# Nanobody substitutions at a mixed nonpolar and charged site on a DUF177 protein

The site on this DUF177 domain-containing protein poses a problem of mixed chemistry. Leucines and isoleucines on its helices and strands lie among acidic side chains, a tyrosine and an arginine. A binder has to cover the nonpolar surface while leaving the neighboring polar groups with access to water or a suitable partner. All structures and outcomes here are computed rather than measured, so every effect on binding is a prediction.

Target sequence: MKIPFSKINTKEYPFKLNLENIIFEGNLVKINPKLVKINAIMQGFIYRPCDSCGTELELEIKENLELFASDGIFKDEANELSNTIEFFDGHIDLIEVAISELEAYLSDYFYCINCNN

Starting nanobody (VHH) sequence: QVQLVESGGALVQPGGSLRLSCAASGFEFSLYDMRWYRQAPGKEREWVAAIHALGRGPTYEDSVKGRFTISRDDARNTVYLQMNSLKPEDTAVYYCAAHHGLKFFDPRRVDDNDHWGQGTQVTVSS

Here is the predicted structure of the unmutated complex.
């Protein structure tokens, strides 16, 4: 799901992306000529093998997200905006945003009850 | 439309090497686990190797560990199977399959794949 930066203004632009057992939904709002703010919820279930024994785990995700999309190179002059994703084709790729958040969530180790002692 | 197209199957001698490719289109490749299966004549289709979506490392069936390497190139929507030290028992039709990376991960479950390729023949013979 790609949304052109040119279609996003100071009014909230709603979106909803269904990714199997996960819903990624929220609003896009133009902050300045190069930045769009993404306010969203990512919620549902993701499945992983236990990092010790390999038993399948059902992990519930419920995350409130505040991210920024930049139309091209973004300068963080005050180091105030750490969660910025740059796009170079004039579009926000919401699947790329979702993948980035999922990779961050999945960077930890997960263990089943039998292995988490 | 969704397509998985395998290529690179050939006749090779025992001990030889072969690289299979599977080109994907019509879905968000980076969200999918990619898997290789094979089916020898008169046998059921069996799992060979899998590589997770979202950057997780690969898994292999015991008989191919150390000989086969699965890899993926998300920029080209392509998964590879490098097959080294080939044996006559590796003779089969090799199938590429795609499985959504947010679903339950068990590549031994042939029936839970979302998309399949048409297969490429690998023959290991003198």
């Amino acid at each position: 799901m790609k949304i052109p930066f040119s279609k996003i203004n100071t009014k909230e632009y709603p979106f909803k992306l269904n990714l199997e057992n996960i819903i990624f939904e929220g609003n896009l709002v133009k902050i300045n000529p190069k930045l769009v703010k993404i306010n969203a919820i990512m919620q549902g279930f993701i499945y992983r093998p236990c990092d010790s024994c390999g038993t399948e785990l059902e992990l519930e995700i419920k995350e409130n997200l505040e991210l920024f999309a930049s139309d091209g190179i973004f300068k963080d002059e005050a180091n105030e905006l750490s969660n910025t994703i740059e796009f170079f084709d004039g579009h926000i790729d919401l699947i790329e945003v979702a993948i980035s958040e999922l990779e961050a969530y999945l960077s930890d180790y997960f263990y089943c009850i039998n292995c988490n002692n | 439309q969704v397509q998985l197209v395998e290529s690179g199957g050939a006749l090779v001698q025992p001990g030889g090497s072969l690289r299979l490719s599977c080109a994907a289109s019509g879905f968000e490749f980076s969200l999918y686990d990619m898997r290789w299966y094979r089916q020898a004549p008169g046998k059921e289709r069996e799992w060979v190797a899998a590589i997770h979506a979202l950057g997780r490392g690969p898994t292999y069936e015991d008989s191919v560990k150390g000989r086969f390497t699965i890899s993926r190139d998300d920029a080209r929507n392509t998964v590879y199977l490098q097959m080294n030290s080939l044996k006559p028992e590796d003779t089969a039709v090799y199938y590429c399959a795609a499985h959504h990376g947010l679903k339950f991960f068990d590549p031994r479950r042939v029936d839970d794949n979302d998309h399949w390729g048409q297969g490429t023949q690998v023959t290991v013979s003198s």

Residues are numbered sequentially along each chain, without an antibody numbering scheme. Each variant makes one substitution in the incumbent, the best design so far, and is compared with it.

## R56E

Binder R56, in CDR2, lies against target R48, bringing like charges together. With glutamate in its place, the variant underperforms in silico, and the starting design remains the incumbent.

The variant has no reliably modelled binding position. Charge reversal might be expected to suit target R48, but target D51 and D108 are also nearby and may disfavor another carboxylate.

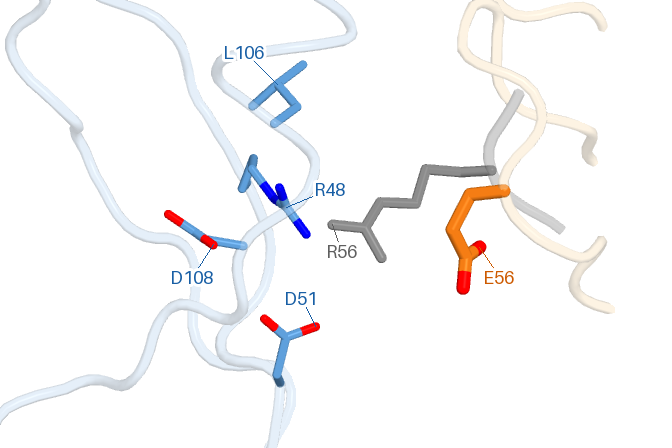
R56E overlaid on the earlier design's pose near target R48, D51, L106 and D108, with the old side chain in gray, the new one in orange and target residues in blue. Only one of the repeated predictions is pictured each time, with dashes for its possible hydrogen bonds; some don't hold up in repeat predictions, and the text doesn't count them.

## L31F

In CDR1, binder L31 touches the helical target residues I95 and I99. Phenylalanine leaves predicted binding essentially unchanged and is not carried forward.

The ring keeps those contacts and also reaches target L19. The position appears to accept either hydrophobic side chain, with no evident benefit from the extra reach.

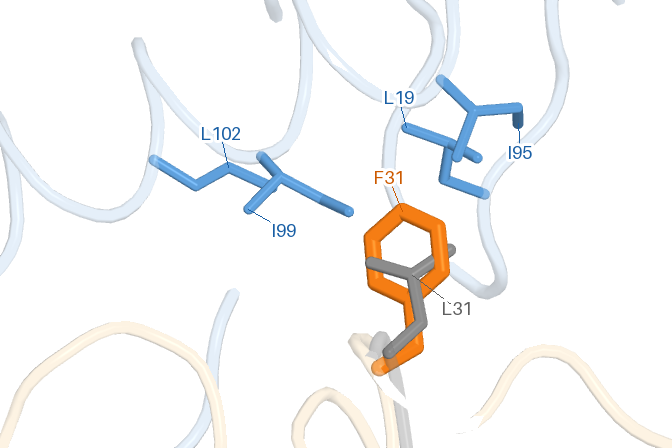
L31F with target L19, I95, I99 and L102.

## K103V

Valine replaces binder K103, a CDR3 residue that rests against target E20 in a loop. The predicted effect is negative, so lysine stays.

The new contacts are uncertain. A short, branched valine probably cannot match the reach of lysine, and it removes a positive charge from beside an acidic residue.

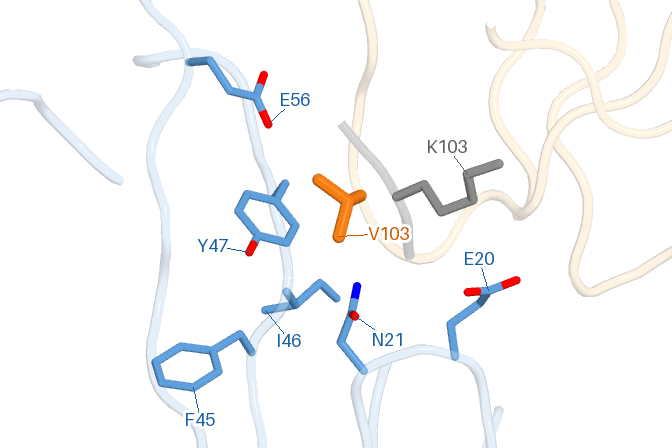
K103V overlaid on the earlier design's pose, with target residues including E20, N21 and Y47.

## L54Q

Binder L54, in CDR2, makes a nonpolar contact with target I99. When it becomes glutamine, the modelled interaction gets weaker, and the incumbent is retained.

No dependable structure of the complex emerges. The likely cost is that a polar amide gives up water to face a side chain that offers no hydrogen bond in return.

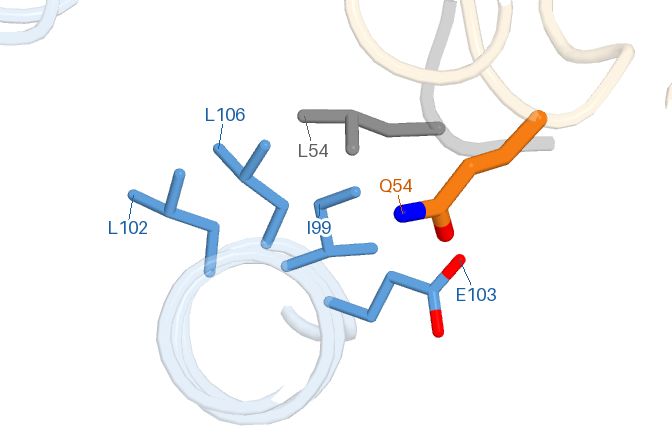
L54Q overlaid on the earlier design's pose beside target I99, L102, E103 and L106.

## E28M

This substitution puts methionine in place of binder E28, a CDR1 residue touching target I95. It is predicted to diminish binding and is set aside.

Methionine would seem a reasonable neighbor for isoleucine, and with the variant's placement unresolved, the contacts do not explain the loss. Hydrophobicity alone is apparently insufficient here.

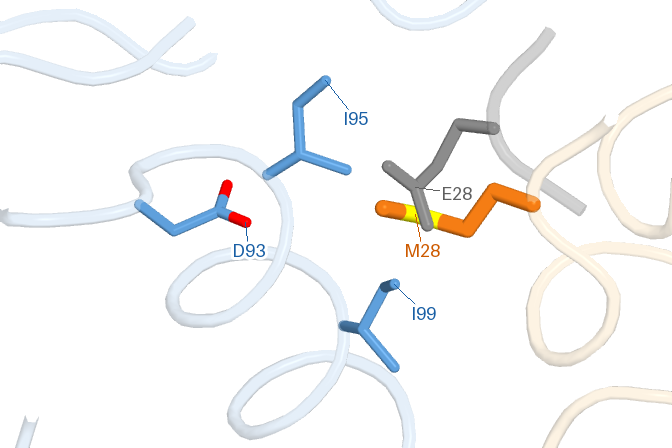
E28M with target D93, I95 and I99.

## K103E

Glutamate reverses the charge of binder K103, next to target E20. The variant underperforms the incumbent in silico and is dropped.

Its bound geometry is unclear, although repulsion from target E20 is plausible. Valine and glutamate both remove the long, positively charged side chain, which may be their shared defect.

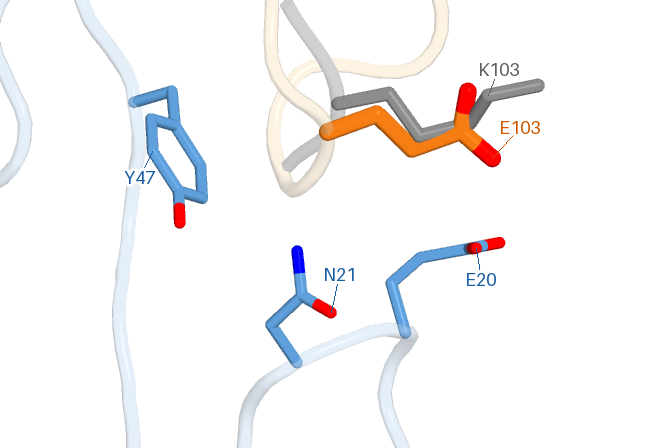
K103E with target E20, N21 and Y47.

## R56Q

Binder R56, close against target R48, is exchanged for neutral glutamine. The predicted effect is negligible, and the incumbent keeps arginine.

Glutamine's contacts cannot be assigned with confidence. Taken with R56E, the result suggests that a positive charge is dispensable at this position while a negative one is unfavorable.

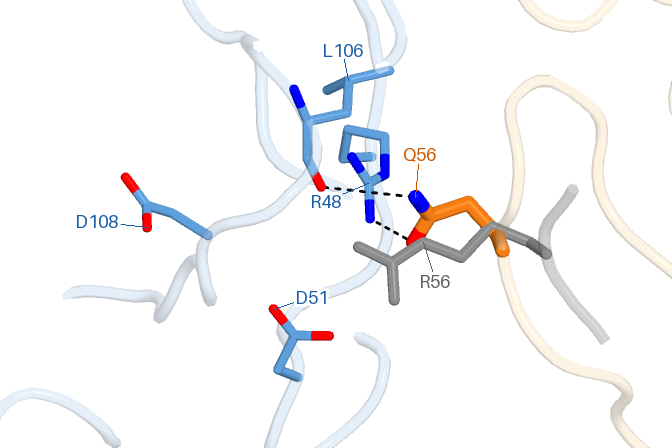
R56Q with target R48, D51, L106 and D108.

## H100Y

In CDR3, binder H100 sits against target E20. Tyrosine at this position makes the modelled interaction weaker, so histidine is kept.

The complex is too uncertain to show where the tyrosine goes. Its larger ring may fit poorly against the target loop, or may lack a useful polar feature of the imidazole.

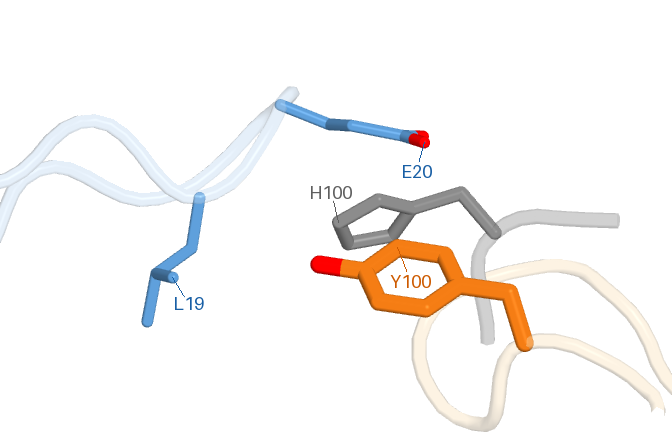
H100Y with target L19 and E20.

## H100I

The same binder histidine, adjoining target E20, now becomes isoleucine. This substitution is predicted to diminish binding, and the incumbent stands.

The variant cannot be placed reliably. Because both a larger aromatic and an aliphatic side chain lose ground, histidine's combination of compact shape and polarity probably suits this acidic spot.

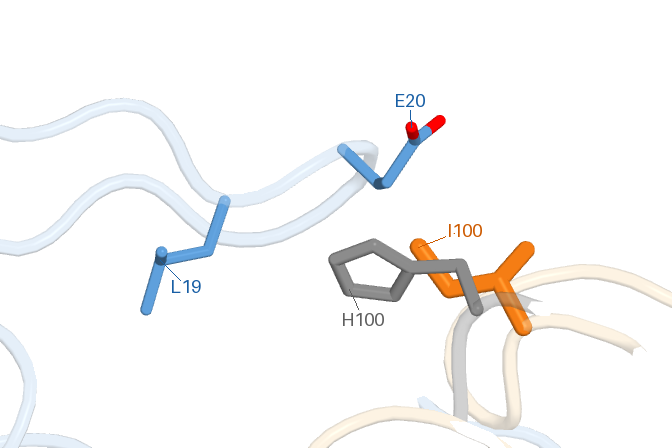
H100I with target L19 and E20.

## F105H

Histidine replaces binder F105, a CDR3 residue that only grazes target E56. The variant outperforms the starting design in silico and becomes the incumbent.

Binder H105 lies against the target strand residues Y47 and E56 and forms a hydrogen bond to the latter. Elsewhere in CDR3, binder L102 gains contact with target E20. The likely advantage is that imidazole preserves a flat ring while offering the carboxylate a hydrogen-bond donor, which a phenyl ring lacks.

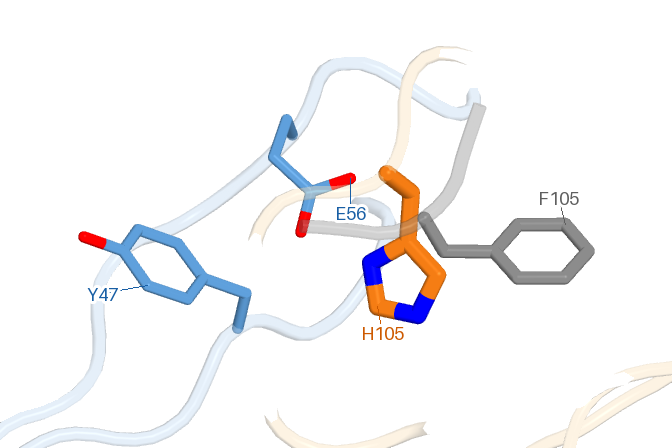
F105H with target Y47 and E56.

## K103V in the F105H background

Binder K103 still touches target E20 in the new incumbent, and valine is again substituted. The modelled interaction gets much weaker, and lysine is retained.

No trustworthy binding geometry results. The hydrogen bond from binder H105 does not appear to make lysine's length or charge dispensable.

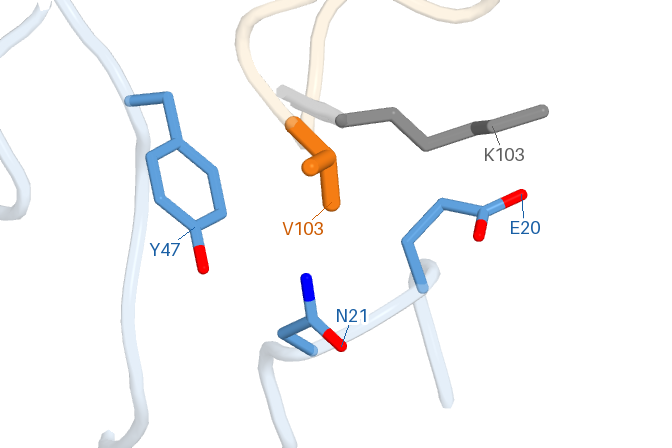
K103V overlaid on the earlier design's pose near target E20, N21 and Y47.

## E28D

In the incumbent, binder E28 contacts target I95 and I99. Aspartate keeps the charge but shortens the side chain by a methylene group. The predicted effect is strongly negative, and the substitution is discarded.

The new contacts remain unresolved. Shortening may remove nonpolar surface from the target isoleucines and hold the carboxylate where it is harder to solvate.

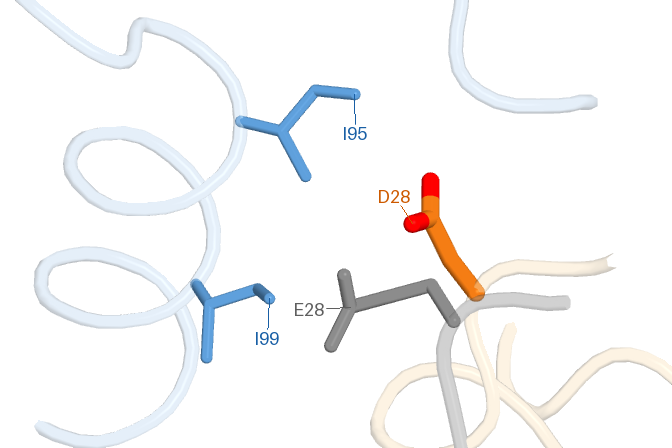
E28D with target I95 and I99.

## L102N

Binder L102, in CDR3, nestles among target L19, E20, I46 and the target's own L102. The asparagine variant underperforms by a wide margin in silico, so leucine stays.

The modelling does not settle on a bound arrangement. Asparagine is roughly similar to leucine in shape but polar, which suggests that this largely aliphatic patch needs a hydrophobic partner.

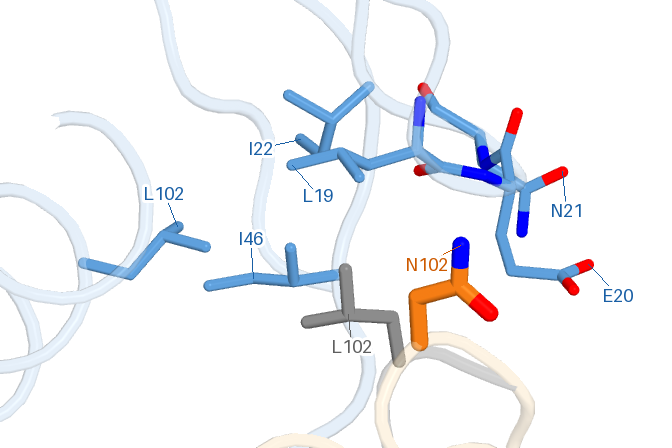
Binder L102N overlaid on the earlier design's pose, with target residues including L19, E20, I46 and L102.

## H105Y

Tyrosine replaces binder H105, which contacts target Y47 and hydrogen-bonds to target E56. The change is predicted to diminish binding and is not adopted.

Where the tyrosine sits is uncertain. Its hydroxyl can donate a hydrogen bond, but lies farther from the backbone than histidine's ring nitrogens. Histidine's advantage over both phenylalanine and tyrosine points to a need for a donor at a suitable distance.

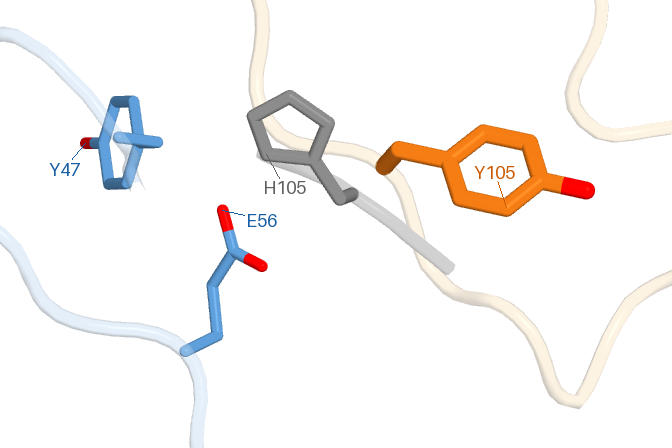
H105Y with target Y47 and E56.

## E28Y

Binder E28, alongside target I95 and I99, is changed to tyrosine. The modelled interaction gets stronger, making E28Y/F105H the incumbent.

Binder Y28 extends across target D93, I95, E96 and I99 and hydrogen-bonds to D93. The ring probably covers the helix's nonpolar surface while the hydroxyl pairs with the aspartate, a combination that glutamate, aspartate and methionine cannot supply. Removing a negative charge from this acidic neighborhood may contribute, although E28M indicates that this alone is not enough.

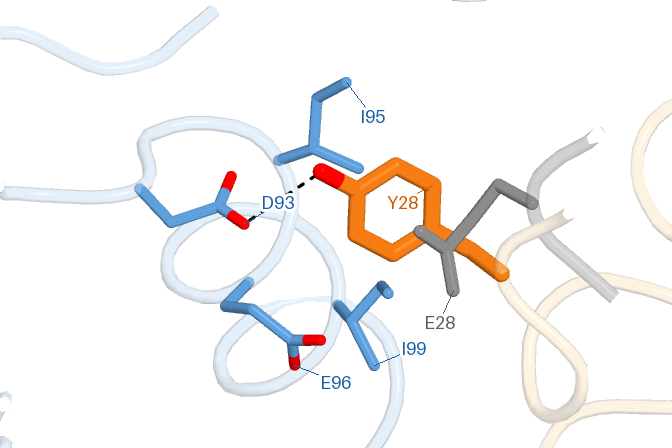
E28Y with target D93, I95, E96 and I99.

## Y28R

Arginine takes the place of binder Y28, which hydrogen-bonds to target D93 and touches target I95, E96 and I99. This is predicted to diminish binding sharply, and tyrosine is kept.

The variant's orientation on the target is in doubt. Arginine could in principle pair with the nearby acids, but its flexible, charged side chain is probably a poor replacement for an aromatic ring over the isoleucines.

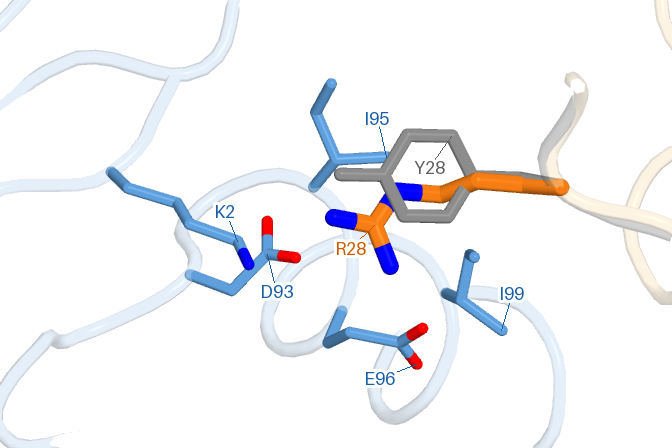
Y28R overlaid on the earlier design's pose near target K2, D93, I95, E96 and I99.

## G101V

Binder G101, in CDR3, makes only marginal contact with target Y47. Introducing valine has a large negative predicted effect, and the incumbent is unchanged.

The nanobody adopts a different pose, in which its V101 meets target I99. The earlier arrangement may leave no room for a branched side chain, or may depend on a loop conformation that favors glycine.

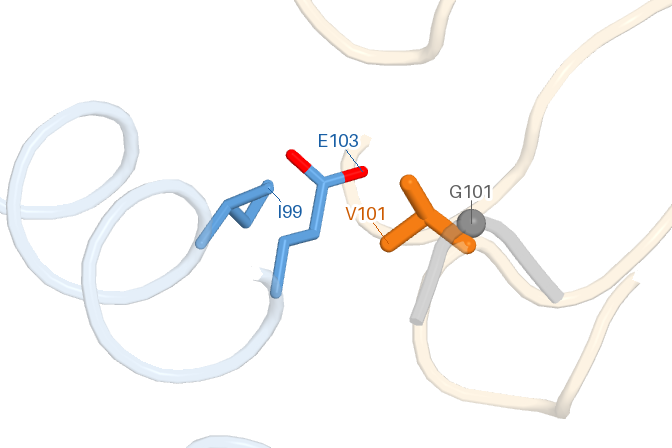
G101V with the old binder overlaid on the new pose, beside target I99 and E103.

## R56G

In the incumbent, binder R56 still presses against the like-charged target R48. It also forms a salt bridge with target D51 and hydrogen bonds to the target backbone at L106, S107 and D108. Glycine removes the side chain entirely. The substitution is predicted to boost binding and is carried forward.

Binder G56 has no persistent contact with the target, so new contacts at this position do not explain the gain. Arginine's polar bonds may only offset the costs of desolvation and of approaching target R48. Since glutamine made no appreciable difference in the starting background, reduced bulk or greater backbone freedom may matter more than the loss of charge.

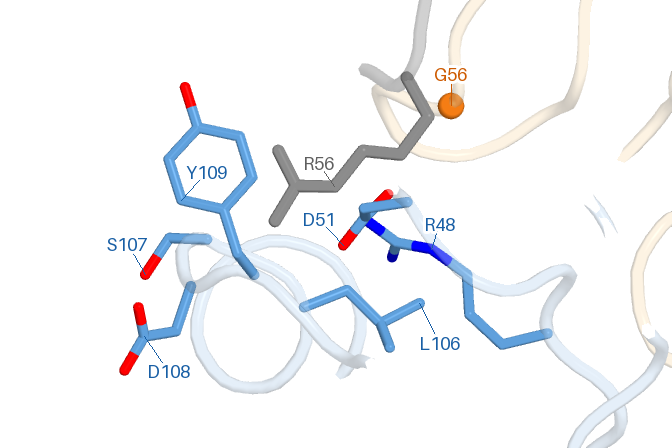
R56G with target R48, D51, L106, S107, D108 and Y109.

## E28Y/R56G/F105H

The best design of the series carries E28Y/R56G/F105H. It far outperforms the starting design in silico, and its interface is predicted with confidence.

Final nanobody sequence: QVQLVESGGALVQPGGSLRLSCAASGFYFSLYDMRWYRQAPGKEREWVAAIHALGGGPTYEDSVKGRFTISRDDARNTVYLQMNSLKPEDTAVYYCAAHHGLKFHDPRRVDDNDHWGQGTQVTVSS

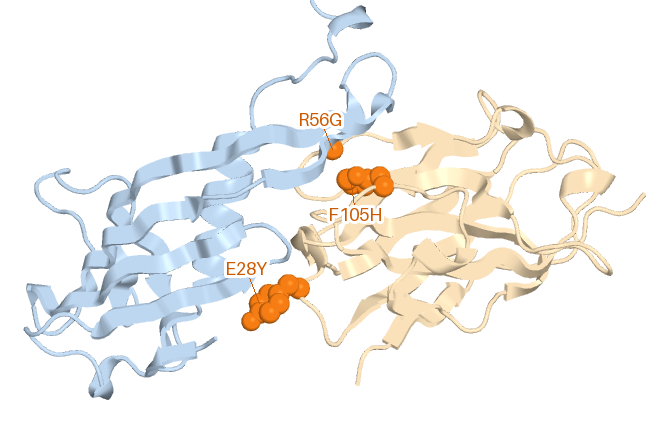
The whole final complex, with the target in pale blue, the binder in pale orange and the E28Y/R56G/F105H substitutions as orange spheres.

## What the predictions favor at this site

Along the target's helical surface, the predictions favor nonpolar coverage with a hydrogen-bond donor at the edge. Tyrosine at binder position 28 provides both, lying over target I95 and I99 while bonding to target D93. Binder position 31, beside target I99, accepts leucine or phenylalanine. Binder L54, which meets target L102, E103 and L106 in the final model, is preferred to glutamine.

In CDR3, the favored pattern is a hydrophobic binder L102 against target I46 and L102, with binder H100 and K103 beside target E20 and glycine retained at binder position 101. Binder position 105 does best with a compact ring that can donate a hydrogen bond: in the final model, histidine contacts target Y47 and P49 and bonds to target E56 through both side chain and backbone. Binder F104 adjoins target Y47 and E56, and binder H52 touches target P49, but neither is varied in this series.

The predictions disfavor polar amides in place of the binder leucines at 54 and 102, acids at 56 and 103, and valine at 101 or 103. They also disfavor exchanging either tested CDR3 histidine for tyrosine, or H100 for isoleucine, and using a charged or merely hydrophobic side chain at 28. At binder position 56, near target R48, they favor glycine, even at the price of a salt bridge and hydrogen bonds.